The target is the bacterial UPF0250 protein PN36_04485.

Target sequence: MNDEDIDLFDFPCEFSLKVMGKSADDFEVLIVKIVRRHCQDLGAVTTRSSKGGKYMSVTVAITAQSRIQLDALYTELSGHERVVMVL

Starting nanobody, numbered sequentially along the chain like the target: EVQLVESGGGLVQAGGSLRLSCAASGSISNIYETGWYRQAPGKQRVVVASILVNGLKAYSNSVKGRFTISRDNAKNTVYLQMNSLKPEDTAVYYCWLRTLGGDRYWGQGTQVTVSS

Backbone model:
Amino acid sequence: MNDEDIDLFDFPCEFSLKVMGKSADDFEVLIVKIVRRHCQDLGAVTTRSSKGGKYMSVTVAITAQSRIQLDALYTELSGHERVVMVL
Amino acid sequence: EVQLVESGGGLVQAGGSLRLSCAASGSISNIYETGWYRQAPGKQRVVVASILVNGLKAYSNSVKGRFTISRDNAKNTVYLQMNSLKPEDTAVYYCWLRTLGGDRYWGQGTQVTVSS
Repeated sequence: MNDEDIDLFDFPCEFSLKVMGKSADDFEVLIVKIVRRHCQDLGAVTTRSSKGGKYMSVTVAITAQSRIQLDALYTELSGHERVVMVL
Repeated sequence: EVQLVESGGGLVQAGGSLRLSCAASGSISNIYETGWYRQAPGKQRVVVASILVNGLKAYSNSVKGRFTISRDNAKNTVYLQMNSLKPEDTAVYYCWLRTLGGDRYWGQGTQVTVSS
């Protein structure tokens, strides 16, 4: 018996993820495109720059439909060369 | 190598409170999920609380409203605040952690005993 057999999160659930990377004009579009490959409907998308403007973050609201979907999304984002961190 | 160390367990009377801590030693990155499970003698382990990388929390029905999970990312430490303790909460409590790369870690456990 593993933790996978008992999942405390009820799906679907509201979920907000934050993706950080180096500032670039296309970064928000890139992140939204990736998230749309996993999630049909997106909620709010907000973008914030760090002090000095070297980094930016894109926060995307989604309704996560399953643990498998959520894990796959985080795996793709965290492995992407343009992504410094996913929260 | 990463090691998880639990602390804060002990003996407490029913209705009392304890705060468990779990500190990660070593260098760890890409933490995806952390949480707590417990195991009483002769019983199956039960996941009681978890917290995802974005801060979303979940609890088993048996502890909901009484336990609160929290995390200090700067210290790589996760906490379990246990209030209104019952004898049924008596168990060894283990923290666990999963990375985005699929690695999983468990601590050695801390005993919580709730007397009537």

All structures and outcomes described here are computed by a structural model, so the effects are plausible predictions that no experiment has checked.

The first design carries L56→I in the nanobody's CDR2 and is expected to be a weaker binder than the start. Isoleucine still lies against the target's F9 and F15, as leucine does, but the binder's nearby L52 loses touch with F15. Isoleucine branches closer to the backbone, and with these neighbours that shape may disturb the fit. The starting sequence remains the working design.

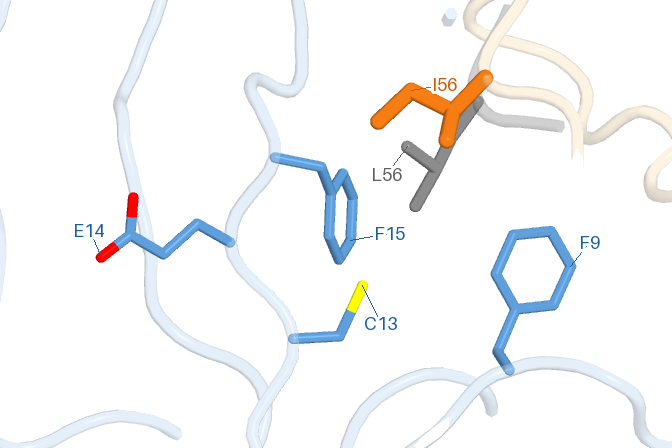
L56→I beside target residues F9, C13, E14 and F15, with the old side chain in gray, the new one in orange and the target's residues in blue. Here and below, any dashes link polar atoms that lie close in one sampled model; a bond that most other predictions lack is treated as absent in the text.

Y32→L/S50→M/L56→Y, spanning CDR1 and CDR2, is predicted to be severely damaging. The model cannot place this nanobody reliably, so only the old contacts offer clues. The binder's Y32 normally hydrogen-bonds to the target's D71 and rests against Y74, and leucine has neither its hydroxyl nor its ring. The other mutations add bulk near the target's F9. Any of them could be responsible.

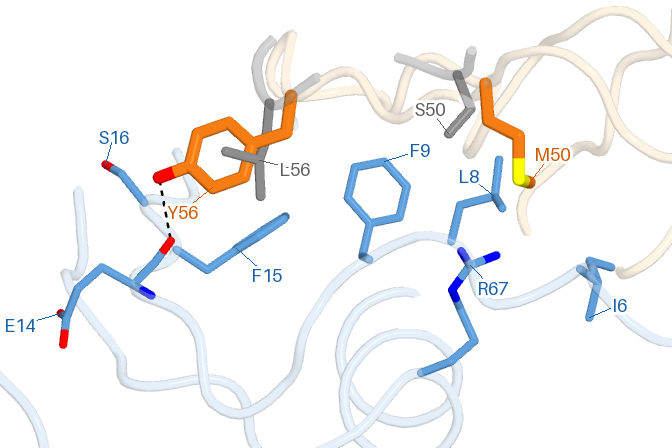
L56→Y and S50→M near the target's L8, F9, F15 and R67.

With L100→M in CDR3, the nanobody is expected to be a stronger binder. Leucine lies against the target's Y74. Methionine keeps that contact and extends to S78 and V86, while its backbone forms a hydrogen bond with the target's T75. A longer, flexible, unbranched side chain seems to suit this spot where helix meets strand. The working design now includes M100.

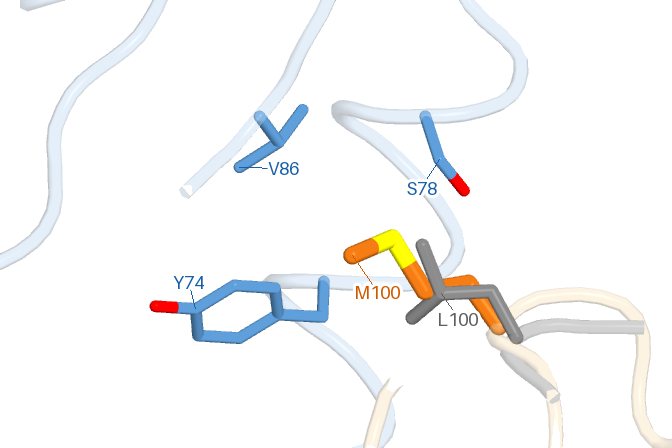
L100→M with the target's Y74, S78 and V86.

The CDR2 mutation Y59→M is predicted to be neutral. Tyrosine and methionine both only graze the target's L8, so the ring probably contributes little. Elsewhere, the salt bridge between the binder's R104 and the target's D3 disappears without evident cost. The working design keeps Y59.

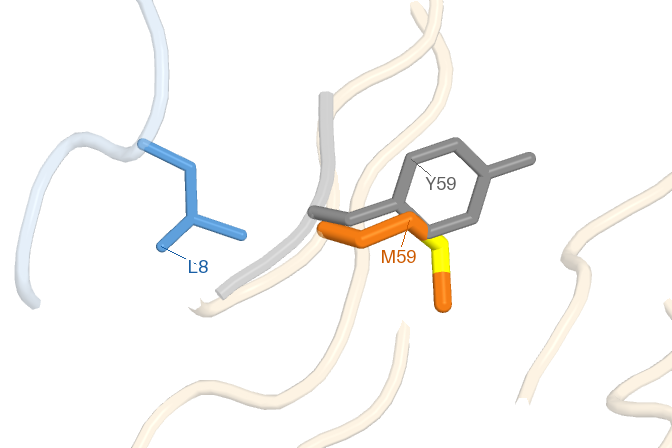
Y59→M next to the target's L8.

Reversing a CDR3 charge with R104→D is predicted to be deleterious. Arginine pairs with the target's D3, whereas aspartate finds no lasting partner, and the binder's R98 also loses its salt bridge to the target's D71. Since the previous design sheds the D3 pairing harmlessly, the likelier problems are a negative charge near the target's acidic N-terminus and the disturbance to R98. The mutation is dropped.

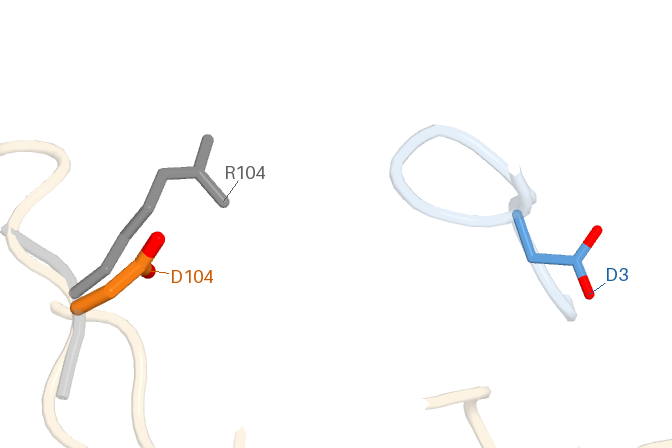
R104→D and the target's D3.

T34→M/L52→I/Y59→M gives what is expected to be a weaker binder. Position 34 in CDR1 stays clear of the target, and M59 again only brushes the target's L8. I52 keeps leucine's contact with the target's F9 but loses F15. The binder's L56 gains the target's C13, while its N54 gives up a hydrogen bond to the backbone of the target's S16. Y59→M is neutral alone, which casts suspicion on the other two or on the combination. None is kept.

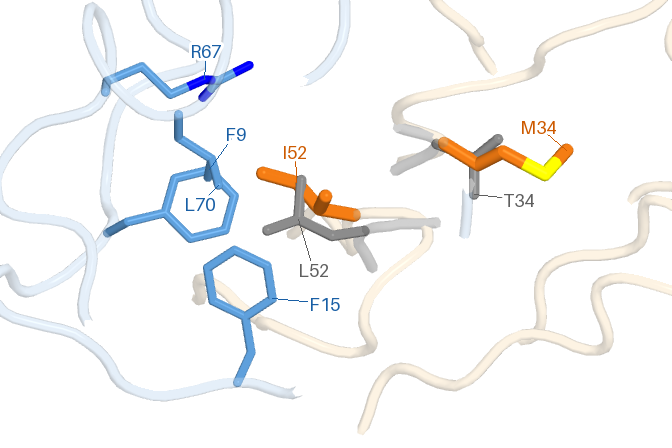
L52→I and T34→M, shown with the target's F9, F15, R67 and L70.

The next design, Y32→W/E33→D/R98→K, is predicted to be highly damaging, and no trustworthy complex emerges. Each mutation preserves chemical class while changing size. In the working design, the binder's E33 forms a salt bridge with the target's R67, its R98 pairs with the target's D3 and D71, and its Y32 also bonds to D71. Shorter charged side chains and a larger ring may spoil this network, though their effects cannot be separated.

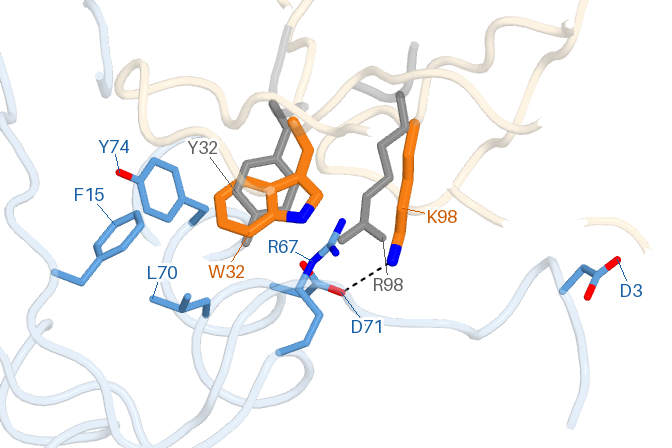
Y32→W and R98→K among the target's D3, R67, D71 and Y74.

For Y32→F/A58→G/R104→K, the expectation is a weaker binder. Phenylalanine sits against the target's L70 and Y74 but lacks the hydroxyl needed to bond with D71. Glycine at CDR2 position 58 loosens alanine's contact with the target's L8 and F9, while lysine preserves the salt bridge to its D3. The missing hydrogen bond is a plausible cause, but this design does not isolate it. The working design is unchanged.

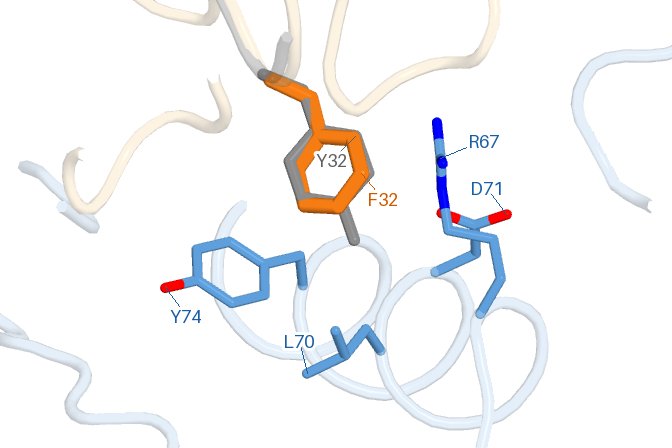
Y32→F facing the target's R67, L70, D71 and Y74.

Y32→S/L52→G/N54→Y is predicted to be strongly deleterious. Its placement on the target is too uncertain to read new contacts from. Serine and glycine remove the large side chains that cover the target's Y74, F9 and F15. At CDR2 position 54, a bulky ring replaces the asparagine that touches F15 and bonds to the target's S16 backbone. Lost surface and crowding could both contribute.

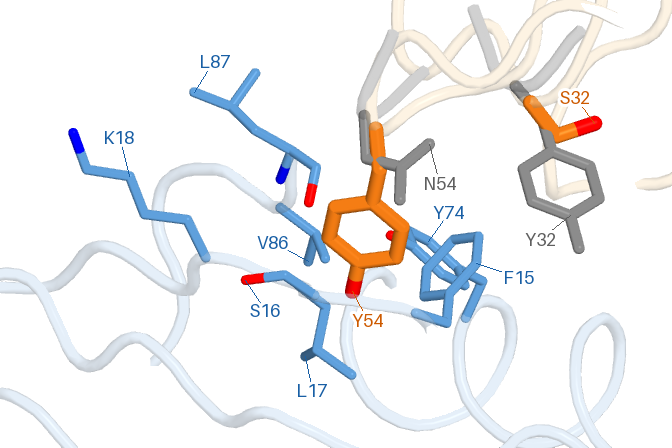
N54→Y and Y32→S laid onto the earlier design's pose, near the target's F15, S16, Y74 and L87.

Combining S50→R/L52→G/Y59→W in CDR2 is expected to make a much weaker binder, with no dependable binding mode. The small S50 lies at the edge of the target's L8 and F9, an unpromising place for a long, charged arginine. Glycine again removes the leucine that meets the target's F9 and F15, and tryptophan adds bulk near L8. No single culprit can be named.

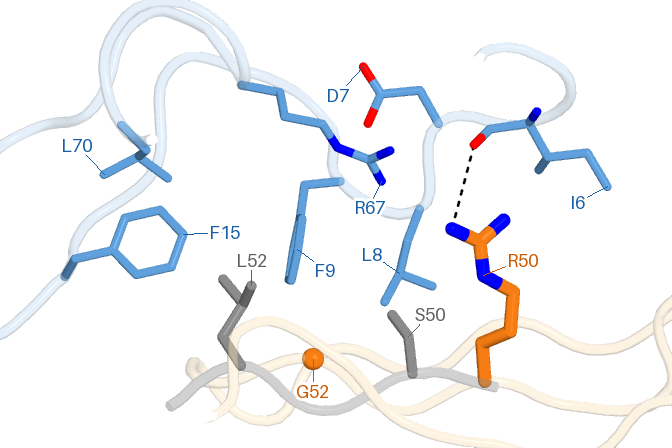
S50→R and L52→G beside the target's L8, F9, F15 and R67.

On its own, A58→G is predicted to be tolerated, with no real gain or loss. Removing the methyl group leaves only a light touch on the target's L8 and F9, and CDR2 rearranges its contacts. The binder's L52 trades the target's F15 for R67, its L56 trades F15 for F11 and C13, and its N54 loses the bond to S16. These changes apparently balance, which suggests that glycine alone does not explain the earlier Y32→F/A58→G/R104→K result. The working design retains A58.

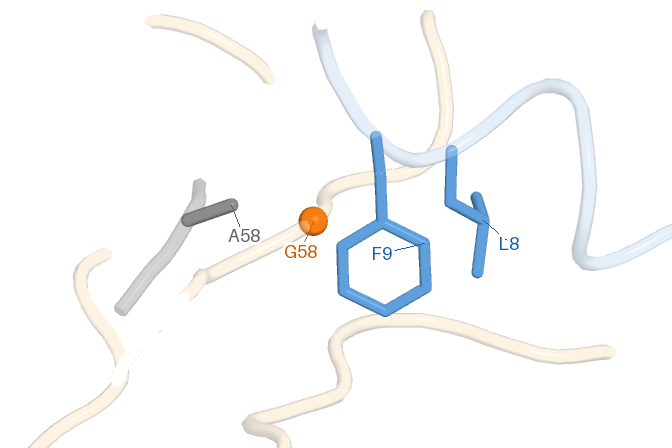
A58→G with the target's L8 and F9.

Y32→W/A58→L/R98→Y is predicted to be very damaging, and the model settles on no credible arrangement. Tyrosine cannot reproduce the salt bridges that R98 makes to the target's D3 and D71, and tryptophan lacks the hydroxyl that Y32 offers D71. Leucine may also be too large for the space alanine occupies against the target's L8 and F9. All three are discarded.

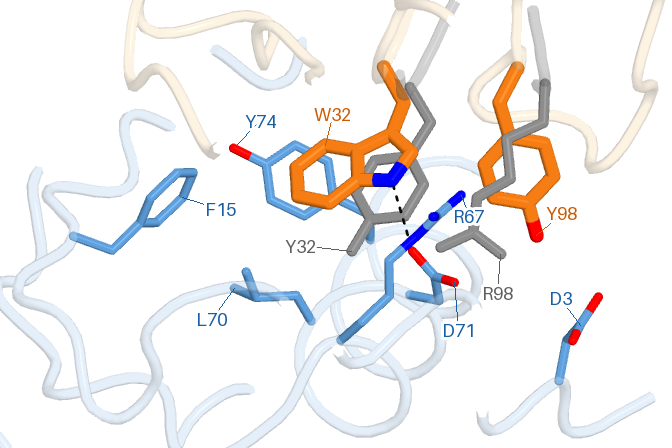
Y32→W and R98→Y around the target's D3, R67, D71 and Y74.

The CDR2 combination L52→I/L56→I/A58→G is predicted to be advantageous. I52 contacts the target's F9, R67 and L70, giving up F15, while I56 covers F9 and F15 and adds C13. G58 only skims the target's L8 and F9, but the binder's Y59 now makes a backbone-to-backbone hydrogen bond with L8. The gain comes despite losing the binder's N54 bond to S16, its M100 bond to T75 and its R104 salt bridge to D3.

Alone, L56→I is predicted to be deleterious and A58→G neutral, and L52→I has appeared only in a weaker combination. Perhaps glycine lets the backbone settle against the target's loop in a position that suits the isoleucines. The credit belongs to the set, and all three join M100 in the working design.

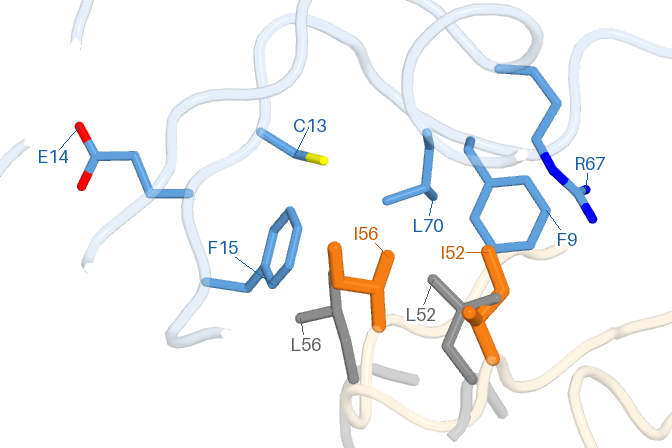
L56→I and L52→I against the target's F9, C13, F15, R67 and L70.

Against this new working design, Y59→H is predicted to be neutral. Histidine keeps the main-chain hydrogen bond to the target's L8, which makes sense because that bond uses no side-chain atoms. Y59 stays.

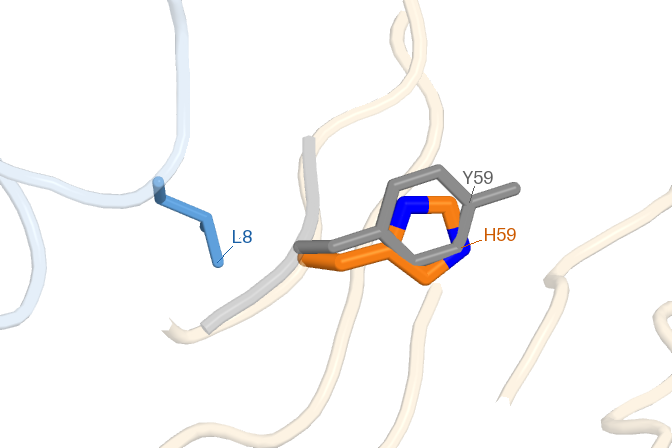
Y59→H alongside the target's L8.

Adding one carbon in CDR2 with V53→I is expected to yield a weaker binder. Both residues nestle against the target's Y74 and L87, so the contacts do not explain the difference. Valine may already fill the available space, and it is retained.

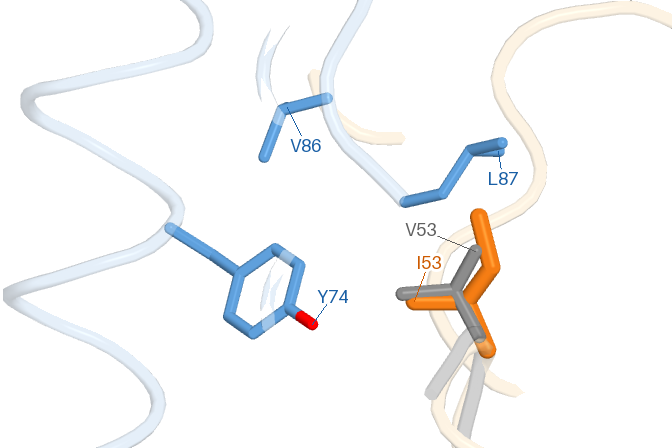
V53→I by the target's Y74, V86 and L87.

R104→T is predicted to be tolerated, leaving binding about the same. In this working design the arginine no longer holds the target's D3, and threonine has no stable contact either. An uncharged residue seems acceptable here, in contrast to the aspartate tried earlier. The mutation is not carried forward.

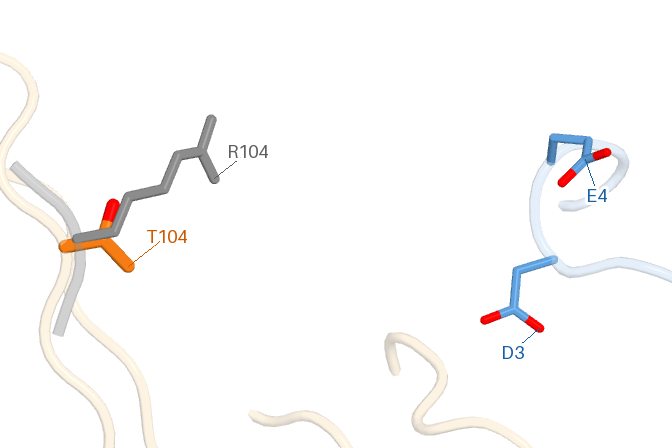
R104→T near the target's D3 and E4.

The single mutation I52→P is predicted to be severely deleterious. Isoleucine spans the target's F9, R67 and L70, whereas the proline variant cannot be docked with any certainty. Proline has less reach, restricts the backbone and lacks an amide hydrogen, so it may both remove packing and distort CDR2. I52 is kept.

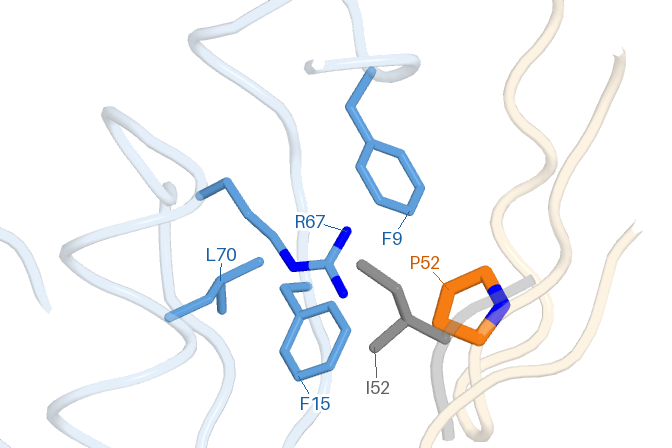
I52→P with the target's F9, F15, R67 and L70.

With Y32→H/K57→Q/M100→I, the nanobody is expected to be a far weaker binder, and its position on the target is unresolved. Histidine is shorter than tyrosine and may fail to reach the target's D71. Isoleucine lacks the length with which methionine meets the target's S78 and V86. K57 in CDR2 makes only glancing contact with the target's F9, so it is a less obvious suspect, though it is not cleared.

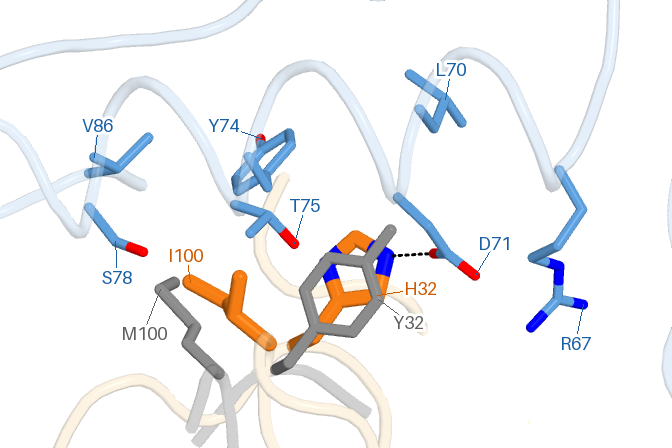
Y32→H and M100→I near the target's D71, Y74, S78 and V86.

Y32→W/G58→P/Y59→L is predicted to be heavily damaging, again without a reliable complex. Tryptophan replaces the tyrosine that bonds to the target's D71. Proline stiffens the backbone right beside the binder's main-chain bond to the target's L8, and either change could upset the fit. Leucine is less suspect, since position 59 accepts other side chains. The working design stands.

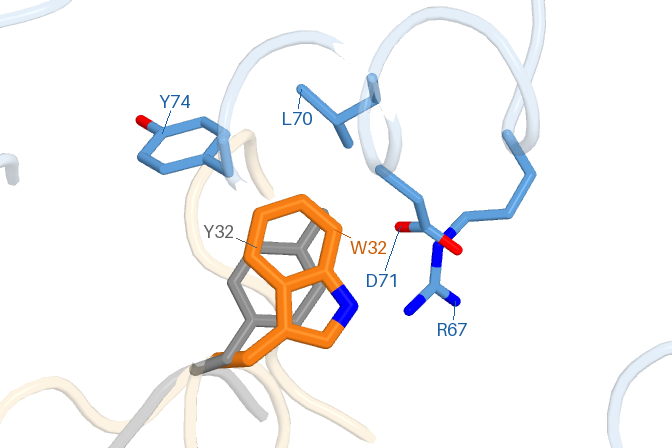
Y32→W laid onto the earlier design's pose, with the target's R67, L70, D71 and Y74.

The best design overall carries L52→I/L56→I/A58→G/L100→M. It is expected to be a much stronger binder than the start, although the model is only moderately confident of its interface.

Final sequence: EVQLVESGGGLVQAGGSLRLSCAASGSISNIYETGWYRQAPGKQRVVVASIIVNGIKGYSNSVKGRFTISRDNAKNTVYLQMNSLKPEDTAVYYCWLRTMGGDRYWGQGTQVTVSS

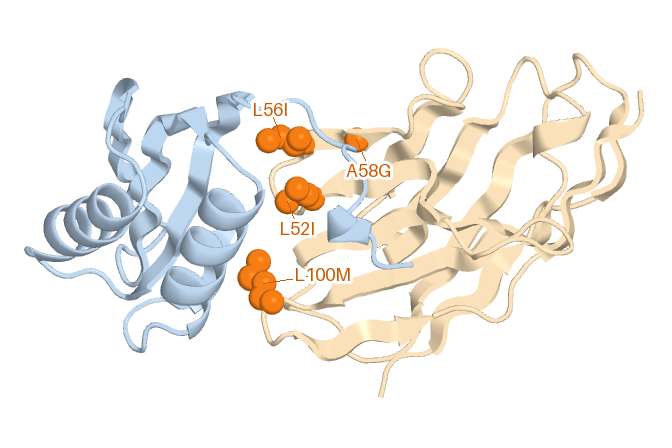
The final complex, with the target in pale blue, the binder in pale orange and the side chains that differ from the start as orange spheres.

For this target, the predictions favor well-fitted hydrophobic side chains next to a small polar network. The binder's I52 and I56, in combination with G58, cover the target's F9, C13, F15 and L70, supported by S50 on F9 and N54 on F15. The binder's framework V47 and the backbone of its residue 59 hold the target's L8. Valine is preferred to isoleucine at binder position 53, against the target's Y74 and L87, and methionine to leucine at 100, reaching S78 and V86.

On the polar side, the favored design pairs the binder's E33 with the target's R67, its Y32 and R98 with D71, and its framework Y37 with D3. Every design that replaces Y32 is predicted to be weaker, but Y32, E33 and R98 are only ever changed alongside other residues, so their individual importance is inferred.

Binder positions 59 and 104 allow some variety. The predictions disfavor aspartate at 104, proline at 52, and combinations that strip the side chain from 52 or put bulky residues at 50 or 58. They also favor judging neighbouring CDR2 mutations together, because one that is deleterious alone can belong to a beneficial set.